Student: The target is a DUF985 domain-containing protein, with this sequence: MEVCVHQRASTLIEKLNLKPHPEGGHFAEVYRSSSTVQPYDDRSERSAVTTIYFLLLAGELSRWHQVCSDELWHHYEGSPLELQLIDPQTWERKCLLLGPEGSGGEAVRVVPGGCWQAARTTGEYTLVGCTVAPGFEYGDYKLFFEDSDEVEEIRRRFPELTGFL

The starting minibinder is: GPLTPEEVQEYIQEVFREYNREQARKVFLVFNYAFRIVRALKRGEEPDEEDVELLLRIFNSLNPEVREELRPYLERIFASV

In silico complex, binder last:
């Protein structure tokens, strides 16, 4: 089982040209639209949509972060993915399972823009798609780090979720 | 000209190859906070003090060679204001 999983992970990395992601795991940008849109908020013009492959192995994390735009997570392969959400306006927390039919999860999950999010596989690996619309730009993204206000709120309000920091 | 997402991604991957994930993550964070600060400045707003503090702290924690490589990228980013 472990040998087959390591081979599958290596095959996916090679076939999909995945690169290490700074947050954790591996990714590749699949598409960045050449069409642009003006977001309704105060952000400047952006690509209409971006999407990536994202691969997480056991022990790897998508660490707590926030994106201004909506983000759709699509389960493609492997174990279900645990996706944690915090709404910083209400402090409502959700633990969502992203997985194929019959897994107890949903194949598609949406993280509304501005919500805090984190993820990990529930097994040996998970391959997902992550689609952001309006498209991803680095100024729209905040990875929570060390003594940031967001990290302090998570430690205070949700100490059980600090494992995603 | 303005720094593109492709240029940022390419440099981050170079840091992965030449150093390690920790340095690449720090570079990613510096870009993240730099772009957040520039967005505030372009709107005529004061940047979030935490964003500025974290950018400087993370930048100063980088390997010296990475700091020198990153400086011209930051100059391009802040020149856009």
């Amino acid at each position: 089982m472990e040998v087959c999983v390591h081979q599958r992970a290596s095959t996916l990395i090679e076939k999909l040209n995945l690169k290490p992601h700074p947050e954790g795991g591996h990714f590749a940008e699949v598409y960045r639209s050449s069409s642009t849109v003006q977001p309704y908020d105060d952000r400047s013009e952006r690509s209409a949509v971006t999407t990536i492959y994202f691969l997480l192995l056991a022990g790897e994390l998508s660490r707590w972060h926030q994106v201004c735009s909506d983000e759709l997570w699509h389960h493609y392969e492997g174990s279900p993915l645990e996706l944690q959400l915090i709404d910083p306006q209400t402090w409502e927390r959700k633990c969502l399972l992203l997985g194929p039919e019959g897994s107890g999860g949903e194949a598609v999950r949406v993280v509304p823009g501005g919500c805090w999010q984190a993820a990990r596989t529930t097994g040996e690996y998970t391959l997902v798609g992550c689609t952001v619309a309006p498209g991803f730009e680095y100024g729209d993204y905040k990875l929570f780090f060390e003594d940031s206000d967001e990290v302090e709120e998570i430690r205070r309000r949700f100490p059980e979720l600090t494992g995603f920091l | 000209g303005p720094l593109t997402p492709e240029e940022v991604q390419e440099y981050i991957q170079e840091v992965f190859r030449e150093y390690n994930r920790e340095q690449a993550r720090k570079v990613f964070l510096v870009f993240n906070y730099a772009f957040r600060i520039v967005r505030a400045l372009k709107r005529g707003e004061e940047p979030d003090e935490e964003d500025v503090e974290l950018l400087l702290r993370i930048f100063n924690s980088l390997n010296p060679e990475v700091r020198e490589e990153l400086r011209p990228y930051l100059e391009r980013i802040f020149a856009s204001v």

Tutor: All structures and changes in binding here are computed predictions, with no measurement to confirm them.

Student: What happens if the binder's phenylalanine 16 goes to tyrosine and arginine 21 to glycine?

Tutor: That mutant is predicted to bind worse, so the start remains the running best. Phe16, in the first helix, lies against the target's Pro20, His21 and Pro22, while tyrosine reaches only Pro20. Glycine gives up Arg21's hydrogen bond to the target's His21 backbone. Either loss could matter.

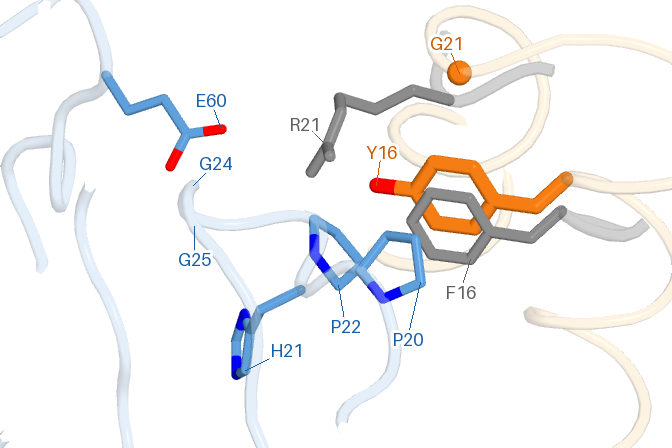
Phenylalanine 16 to tyrosine and arginine 21 to glycine near target Pro20, His21 and Pro22, with old side chains gray, new ones orange and target residues blue. Only one of the repeated predictions is pictured each time, with dashes for its possible hydrogen bonds; the text follows the consensus of the predictions, so the two can differ.

Student: And asparagine 32 to serine with arginine 39 to glutamate?

Tutor: Predicted binding is better, making this the running best. Both sit in the second helix. Arg39 pairs with the target's Asp140 but lies near its like-charged Arg43. Glutamate instead forms a salt bridge with target Arg46 and hydrogen bonds with Ser44, plausibly a better match for that loop. Serine gives up Asn32's hydrogen bonds to the backbone of target Tyr138 and Tyr141, and its own effect is unclear.

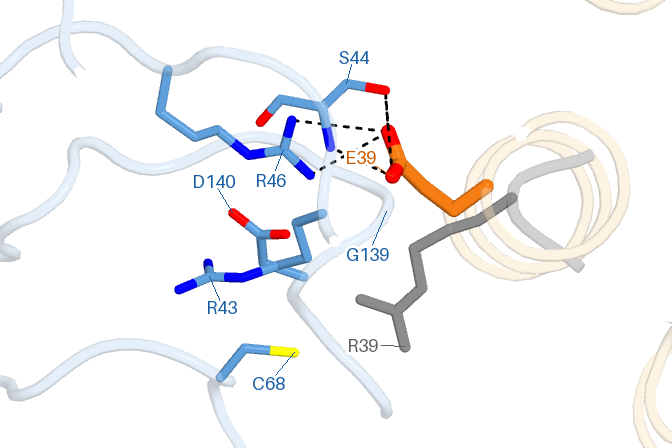
Arginine 39 to glutamate beside target Arg43, Ser44, Arg46 and Asp140.

Student: What about arginine 25 to glutamine and arginine 43 to lysine?

Tutor: Binding is predicted to stay about the same, and neither is kept. Gln25 trades a salt bridge with target Glu23 and nearby packing for contact with Leu143. Lys43 keeps the positive charge and the salt bridge to target Asp42.

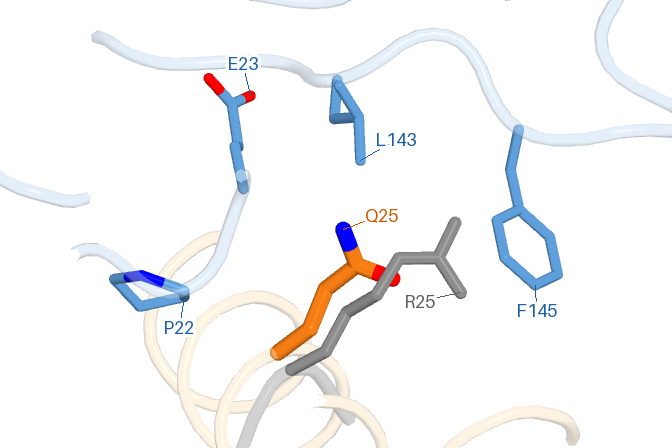
Arginine 25 to glutamine among target Pro22, Glu23, Leu143 and Phe145.

Student: Glutamine 9 to isoleucine, phenylalanine 16 to glycine and glutamate 39 to aspartate?

Tutor: This is predicted to bind far worse and is dropped. Ile9 still meets target Phe27, but Gly16 loses the Pro20 to Pro22 stretch, where two neighboring hydrogen bonds also vanish. The shorter Asp39 keeps target Arg46, misses Ser44 and sits near the like-charged Asp140. The damage may come from both sites.

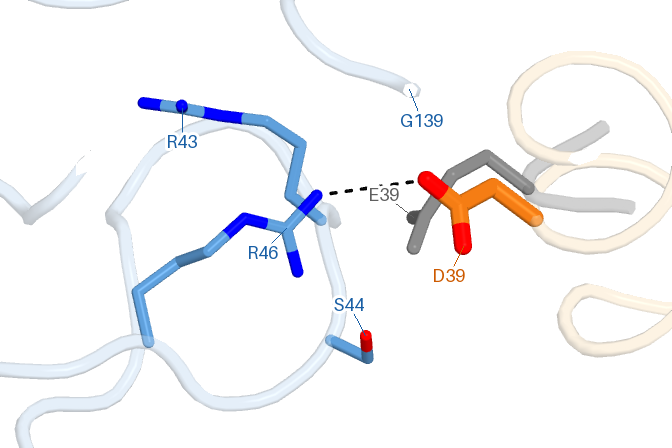
Glutamate 39 to aspartate near target Ser44 and Arg46.

Student: How about valine 8 to phenylalanine, glutamate 39 to threonine and arginine 43 to histidine?

Tutor: The prediction is worse binding, so the running best stands. Phe8 rests on target Tyr138, as valine does. Thr39 loses both Ser44 and Arg46 on the target, and His43 exchanges the Asp42 salt bridge for a backbone hydrogen bond. A looser hold on this loop is a likely cause.

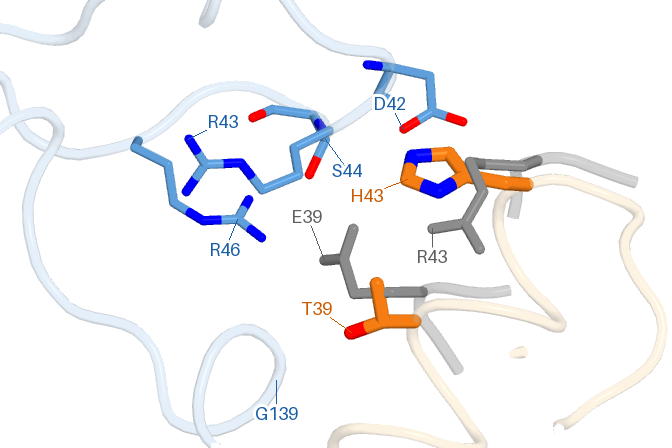
Glutamate 39 to threonine and arginine 43 to histidine by target Asp42, Ser44 and Arg46.

Student: Phenylalanine 16 to isoleucine, arginine 21 to glutamate and phenylalanine 28 to asparagine?

Tutor: These are predicted to bind worse and are discarded. Phe28 spans the target's Pro22, Tyr138 and Tyr141. Asparagine keeps Pro22 and hydrogen bonds to Tyr141, but probably covers those rings less well. Ile16 touches only target Pro20 and Glu21 makes no lasting contact, so the blame cannot be assigned.

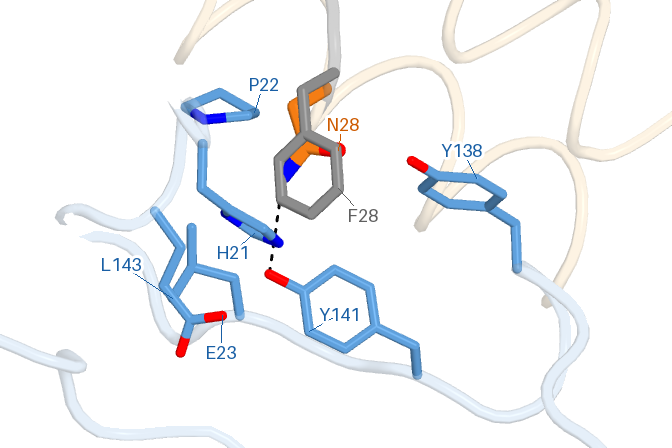
Phenylalanine 28 to asparagine among target Pro22, Tyr138 and Tyr141.

Student: What of serine 32 to histidine with glutamate 50 to leucine?

Tutor: The pair is predicted to bind worse and is set aside. His32 adds backbone hydrogen bonds to target Tyr138 and Tyr141. Leu50, in the third helix, loses all of glutamate's contacts, including the salt bridge to target Lys142. A nonpolar side chain may suit that charged patch poorly.

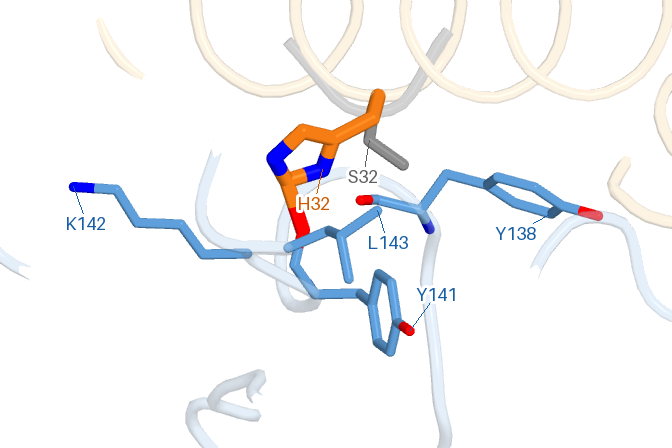
Serine 32 to histidine near target Tyr138, Tyr141 and Lys142.

Student: Valine 8 to alanine and glutamate 53 to arginine?

Tutor: Predicted binding hardly moves, and neither swap stays. Alanine still touches target Tyr138. Arg53 makes a salt bridge to target Asp147 where glutamate had no stable partner, without evident benefit.

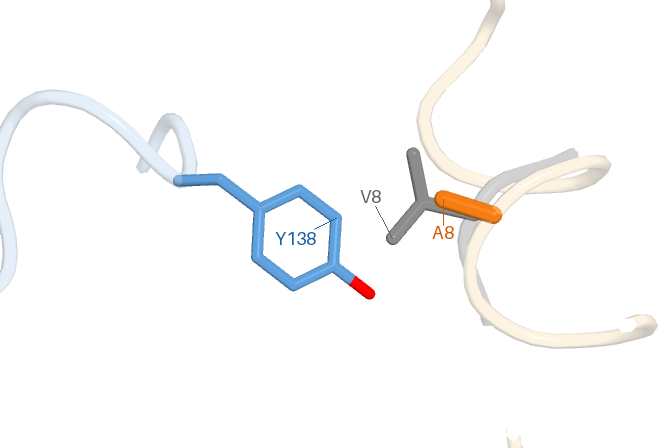
Valine 8 to alanine against target Tyr138.

Student: And arginine 25 to asparagine with arginine 36 to glutamate?

Tutor: They are predicted to bind far worse, so both go. Asn25 hydrogen bonds to the target's Pro22 backbone but loses Glu23. Glu36 replaces a like-charge pairing with a salt bridge to target Lys142, yet the binder's Glu50 loses its own bridge to that lysine, and Tyr33 its hydrogen bond to target Leu143. The new pairing may disrupt the existing network.

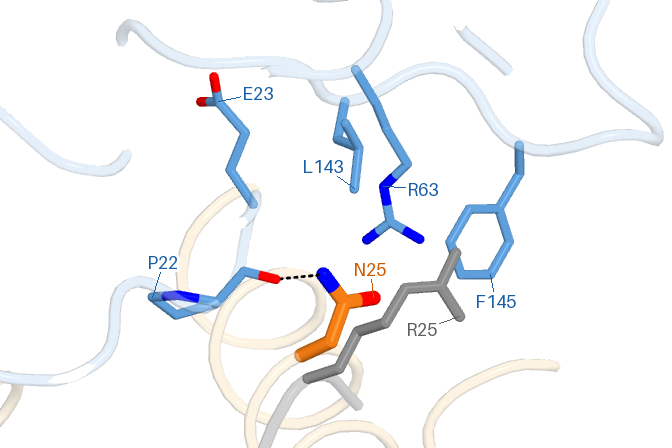
Arginine 25 to asparagine near target Pro22 and Glu23.

Student: Phenylalanine 35 to glycine and glutamate 50 to glutamine?

Tutor: This mutant is predicted to bind better and becomes the running best. Gln50 hydrogen bonds to target Lys142 without placing a negative charge beside Asp149 and Glu150. Gly35 gives up target Tyr138, but the binder's Phe31 now packs there. Either charge relief or repacking could be responsible.

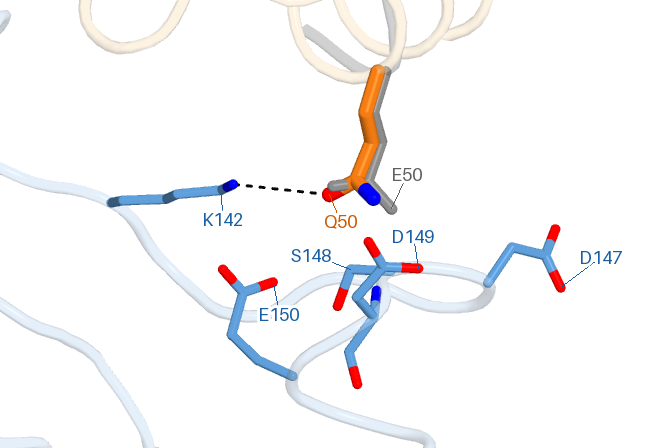
Glutamate 50 to glutamine near target Lys142, Asp149 and Glu150.

Student: What about alanine 24 to leucine and aspartate 51 to glutamate?

Tutor: Worse binding is predicted, and the running best holds. Leu24 adds packing on target Pro20 and Pro22, and Glu51 preserves the salt bridge to Lys142. The binder's Arg25 and Gln50 lose some packing, but the contacts offer no clear explanation.

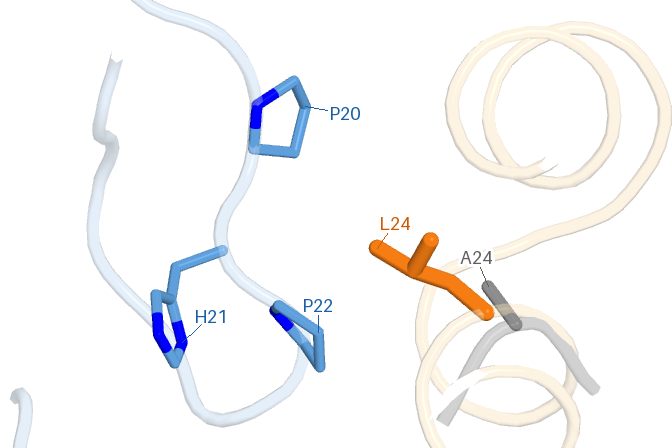
Alanine 24 to leucine beside target Pro20, His21 and Pro22.

Student: Alanine 24 to tyrosine, arginine 43 to threonine and glutamine 50 to tryptophan?

Tutor: The combination is predicted to bind far worse and is left behind. Tyr24 gains contact along target Pro20 to Pro22, while Thr43 only grazes Asp42. Trp50 lies on target Asp147 and Ser148 but loses the Lys142 hydrogen bond. Bulk at 24 or 50 may shift the binder, since packing disappears elsewhere too.

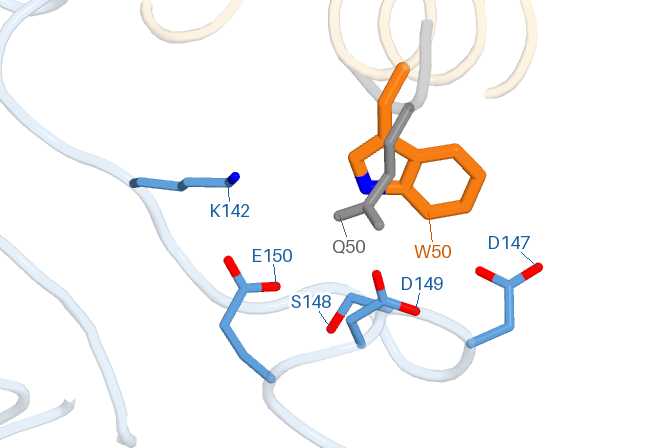
Glutamine 50 to tryptophan near target Lys142, Asp147 and Ser148.

Student: Serine 32 to arginine, tyrosine 33 to leucine, lysine 42 to serine and glutamine 50 to tyrosine?

Tutor: Here binding is predicted to be far worse, and nothing carries forward. Ser32 hydrogen bonds to the target's Tyr138 and Tyr141 backbone in this running best, whereas arginine only packs. Leu33 loses target Lys142 and Leu143, Tyr50 trades Lys142 for Asp147, and Ser42 loses a faint touch on Ser44. The binder's Asp51 also lets go of Lys142, so deserting that lysine may be costly.

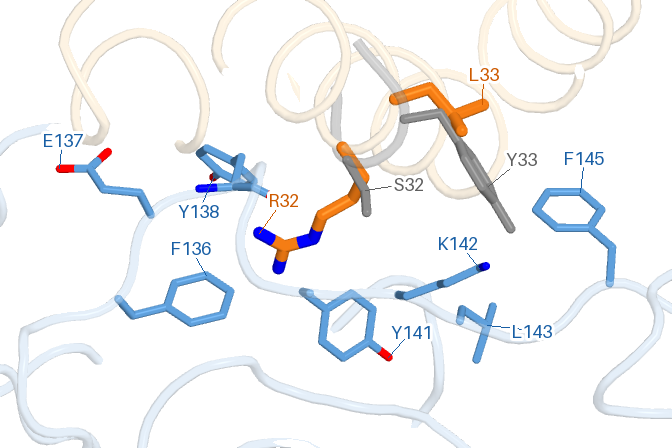
Serine 32 to arginine and tyrosine 33 to leucine near target Tyr138, Tyr141, Lys142 and Leu143.

Student: How about proline 5 to valine, valine 8 to glutamine and phenylalanine 16 to arginine?

Tutor: It is predicted to bind better and takes over as the running best. Pro5 touches only target Arg32, while valine also reaches Glu137 and Tyr138, which may help. Gln8 stays on Tyr138. Phe16 by now meets only target Pro20, as does arginine, so a ring there seems dispensable. So does the hydrogen bond from the binder's Arg21, lost here.

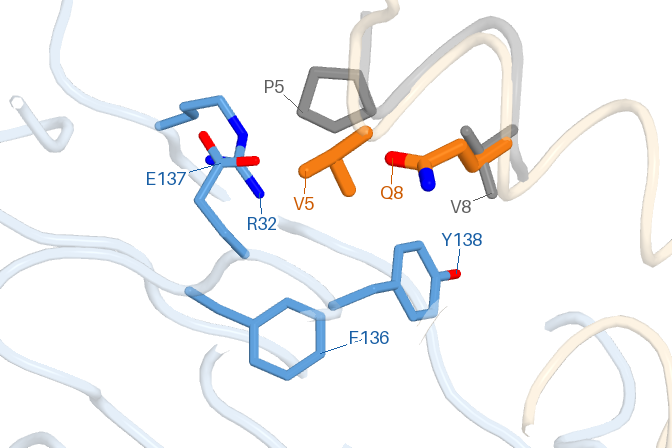
Proline 5 to valine and valine 8 to glutamine by target Arg32, Glu137 and Tyr138.

Student: Phenylalanine 28 to tryptophan with lysine 42 to leucine?

Tutor: Little change in binding is predicted, so neither is adopted. The larger ring keeps phenylalanine's partners and adds target His21 and Glu23, to no apparent gain. Leu42, like lysine, just brushes target Ser44.

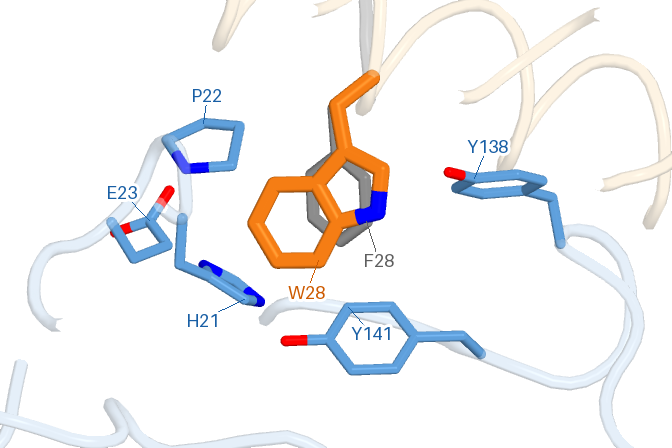
Phenylalanine 28 to tryptophan among target His21, Pro22, Glu23, Tyr138 and Tyr141.

Student: Glutamine 9 to aspartate, glutamine 13 to tyrosine, glutamine 50 to glutamate and isoleucine 58 to threonine?

Tutor: Better binding is predicted, and this is now the running best. Asp9 keeps target Phe27 and adds a hydrogen bond to Tyr138. Tyr13 exchanges a backbone hydrogen bond for packing on target Lys19 and Pro20. Thr58 leaves target Phe145, but Glu50 touches it and regains the Lys142 salt bridge. Improved designs have now carried both glutamate and glutamine at 50, so polarity may matter more than charge. No swap earns sole credit.

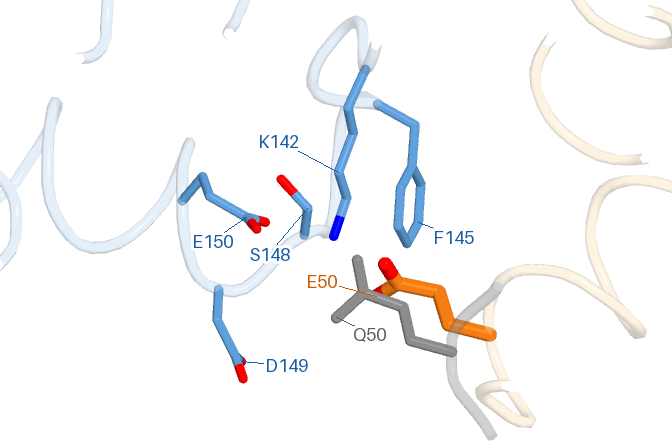
Glutamine 50 to glutamate near target Lys142, Phe145 and Glu150.

Student: Valine 5 to tyrosine with phenylalanine 28 to tryptophan?

Tutor: That pair is predicted to bind worse and is not kept. Tyr5 gains target Glu29 and Phe136 but leaves Glu137, and the binder's Asp9 moves from target Phe27 and Tyr138 to Lys19. Trp28 keeps most of phenylalanine's contacts and seemed tolerated earlier, so tyrosine displacing the first helix is a reasonable, unproven guess.

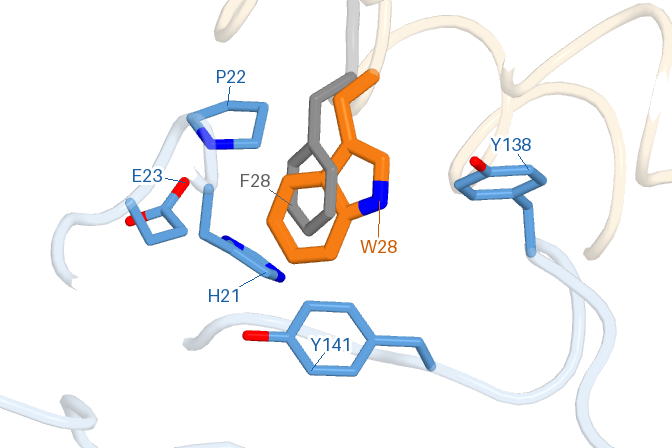
Phenylalanine 28 to tryptophan near target Pro22, Tyr138 and Tyr141.

Student: Glutamate 39 to asparagine, lysine 42 to glutamate and arginine 43 to phenylalanine?

Tutor: Predicted binding is essentially unchanged, and the running best stays. Asn39 hydrogen bonds to target Arg46 and the Gly139 backbone, Glu42 takes over bonding to Ser44, and Phe43 extends packing from Asp42 to Arg43 and Ser44. Together they may compensate for the lost salt bridge.

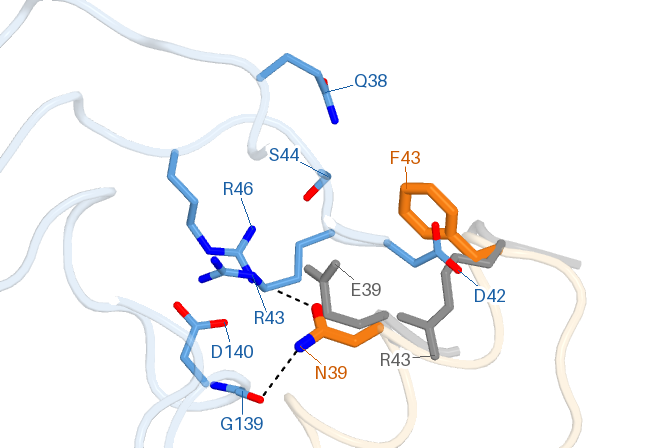
Glutamate 39 to asparagine and arginine 43 to phenylalanine by target Asp42, Arg43, Ser44, Arg46 and Gly139.

Student: Which design is best overall?

Tutor: The one that gains Asp9 and Tyr13. It also carries Val5, Gln8, Arg16, Ser32, Gly35, Glu39 and Thr58, with Glu50 restored. It is predicted to bind far better than the start, with a confidently modelled interface: GPLTVEEQDEYIYEVRREYNREQARKVFLVFSYAGRIVEALKRGEEPDEEDVELLLRTFNSLNPEVREELRPYLERIFASV

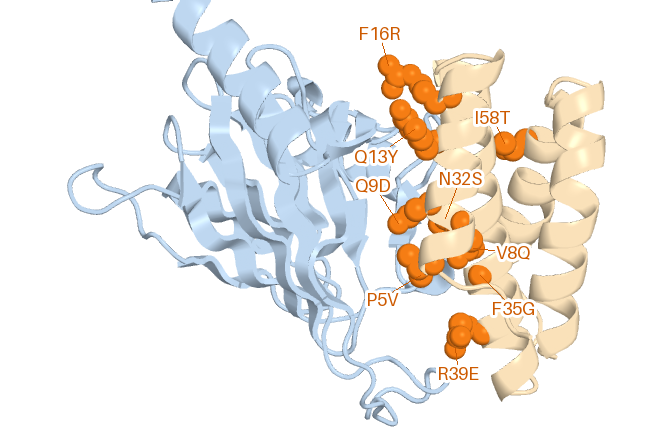
The final complex, with the target pale blue, the binder pale orange and side chains that differ from the start as orange spheres.

Student: So what does this target want from a binder?

Tutor: The predictions favor covering the target's Pro22, Tyr138 and Tyr141 with an aromatic ring at binder position 28, supported by nonpolar Ile12 and Phe31. Along the first helix, they favor modest Val5 and hydrogen-bonding Asp9 at target Tyr138, and Tyr13 over target Lys19 and Pro20.

They also favor a small polar serine at 32 against the target's backbone, and polar partners for target Ser44 and Arg46, which Glu39 supplies alone. Target Lys142 is best met by glutamate or glutamine at 50, with binder Arg36 left in place. Nearby, the binder's Leu29 and Leu54 cover target Leu143 and Phe145.

Every mutant combines swaps, so the cautions are tentative. The predictions disfavor bulk at 24 and 32, leucine or aromatics at 50, glutamate at 36, and shortening 39 without replacing its bonds to Ser44. Added contacts often bring no predicted gain, especially when established ones are lost along the way.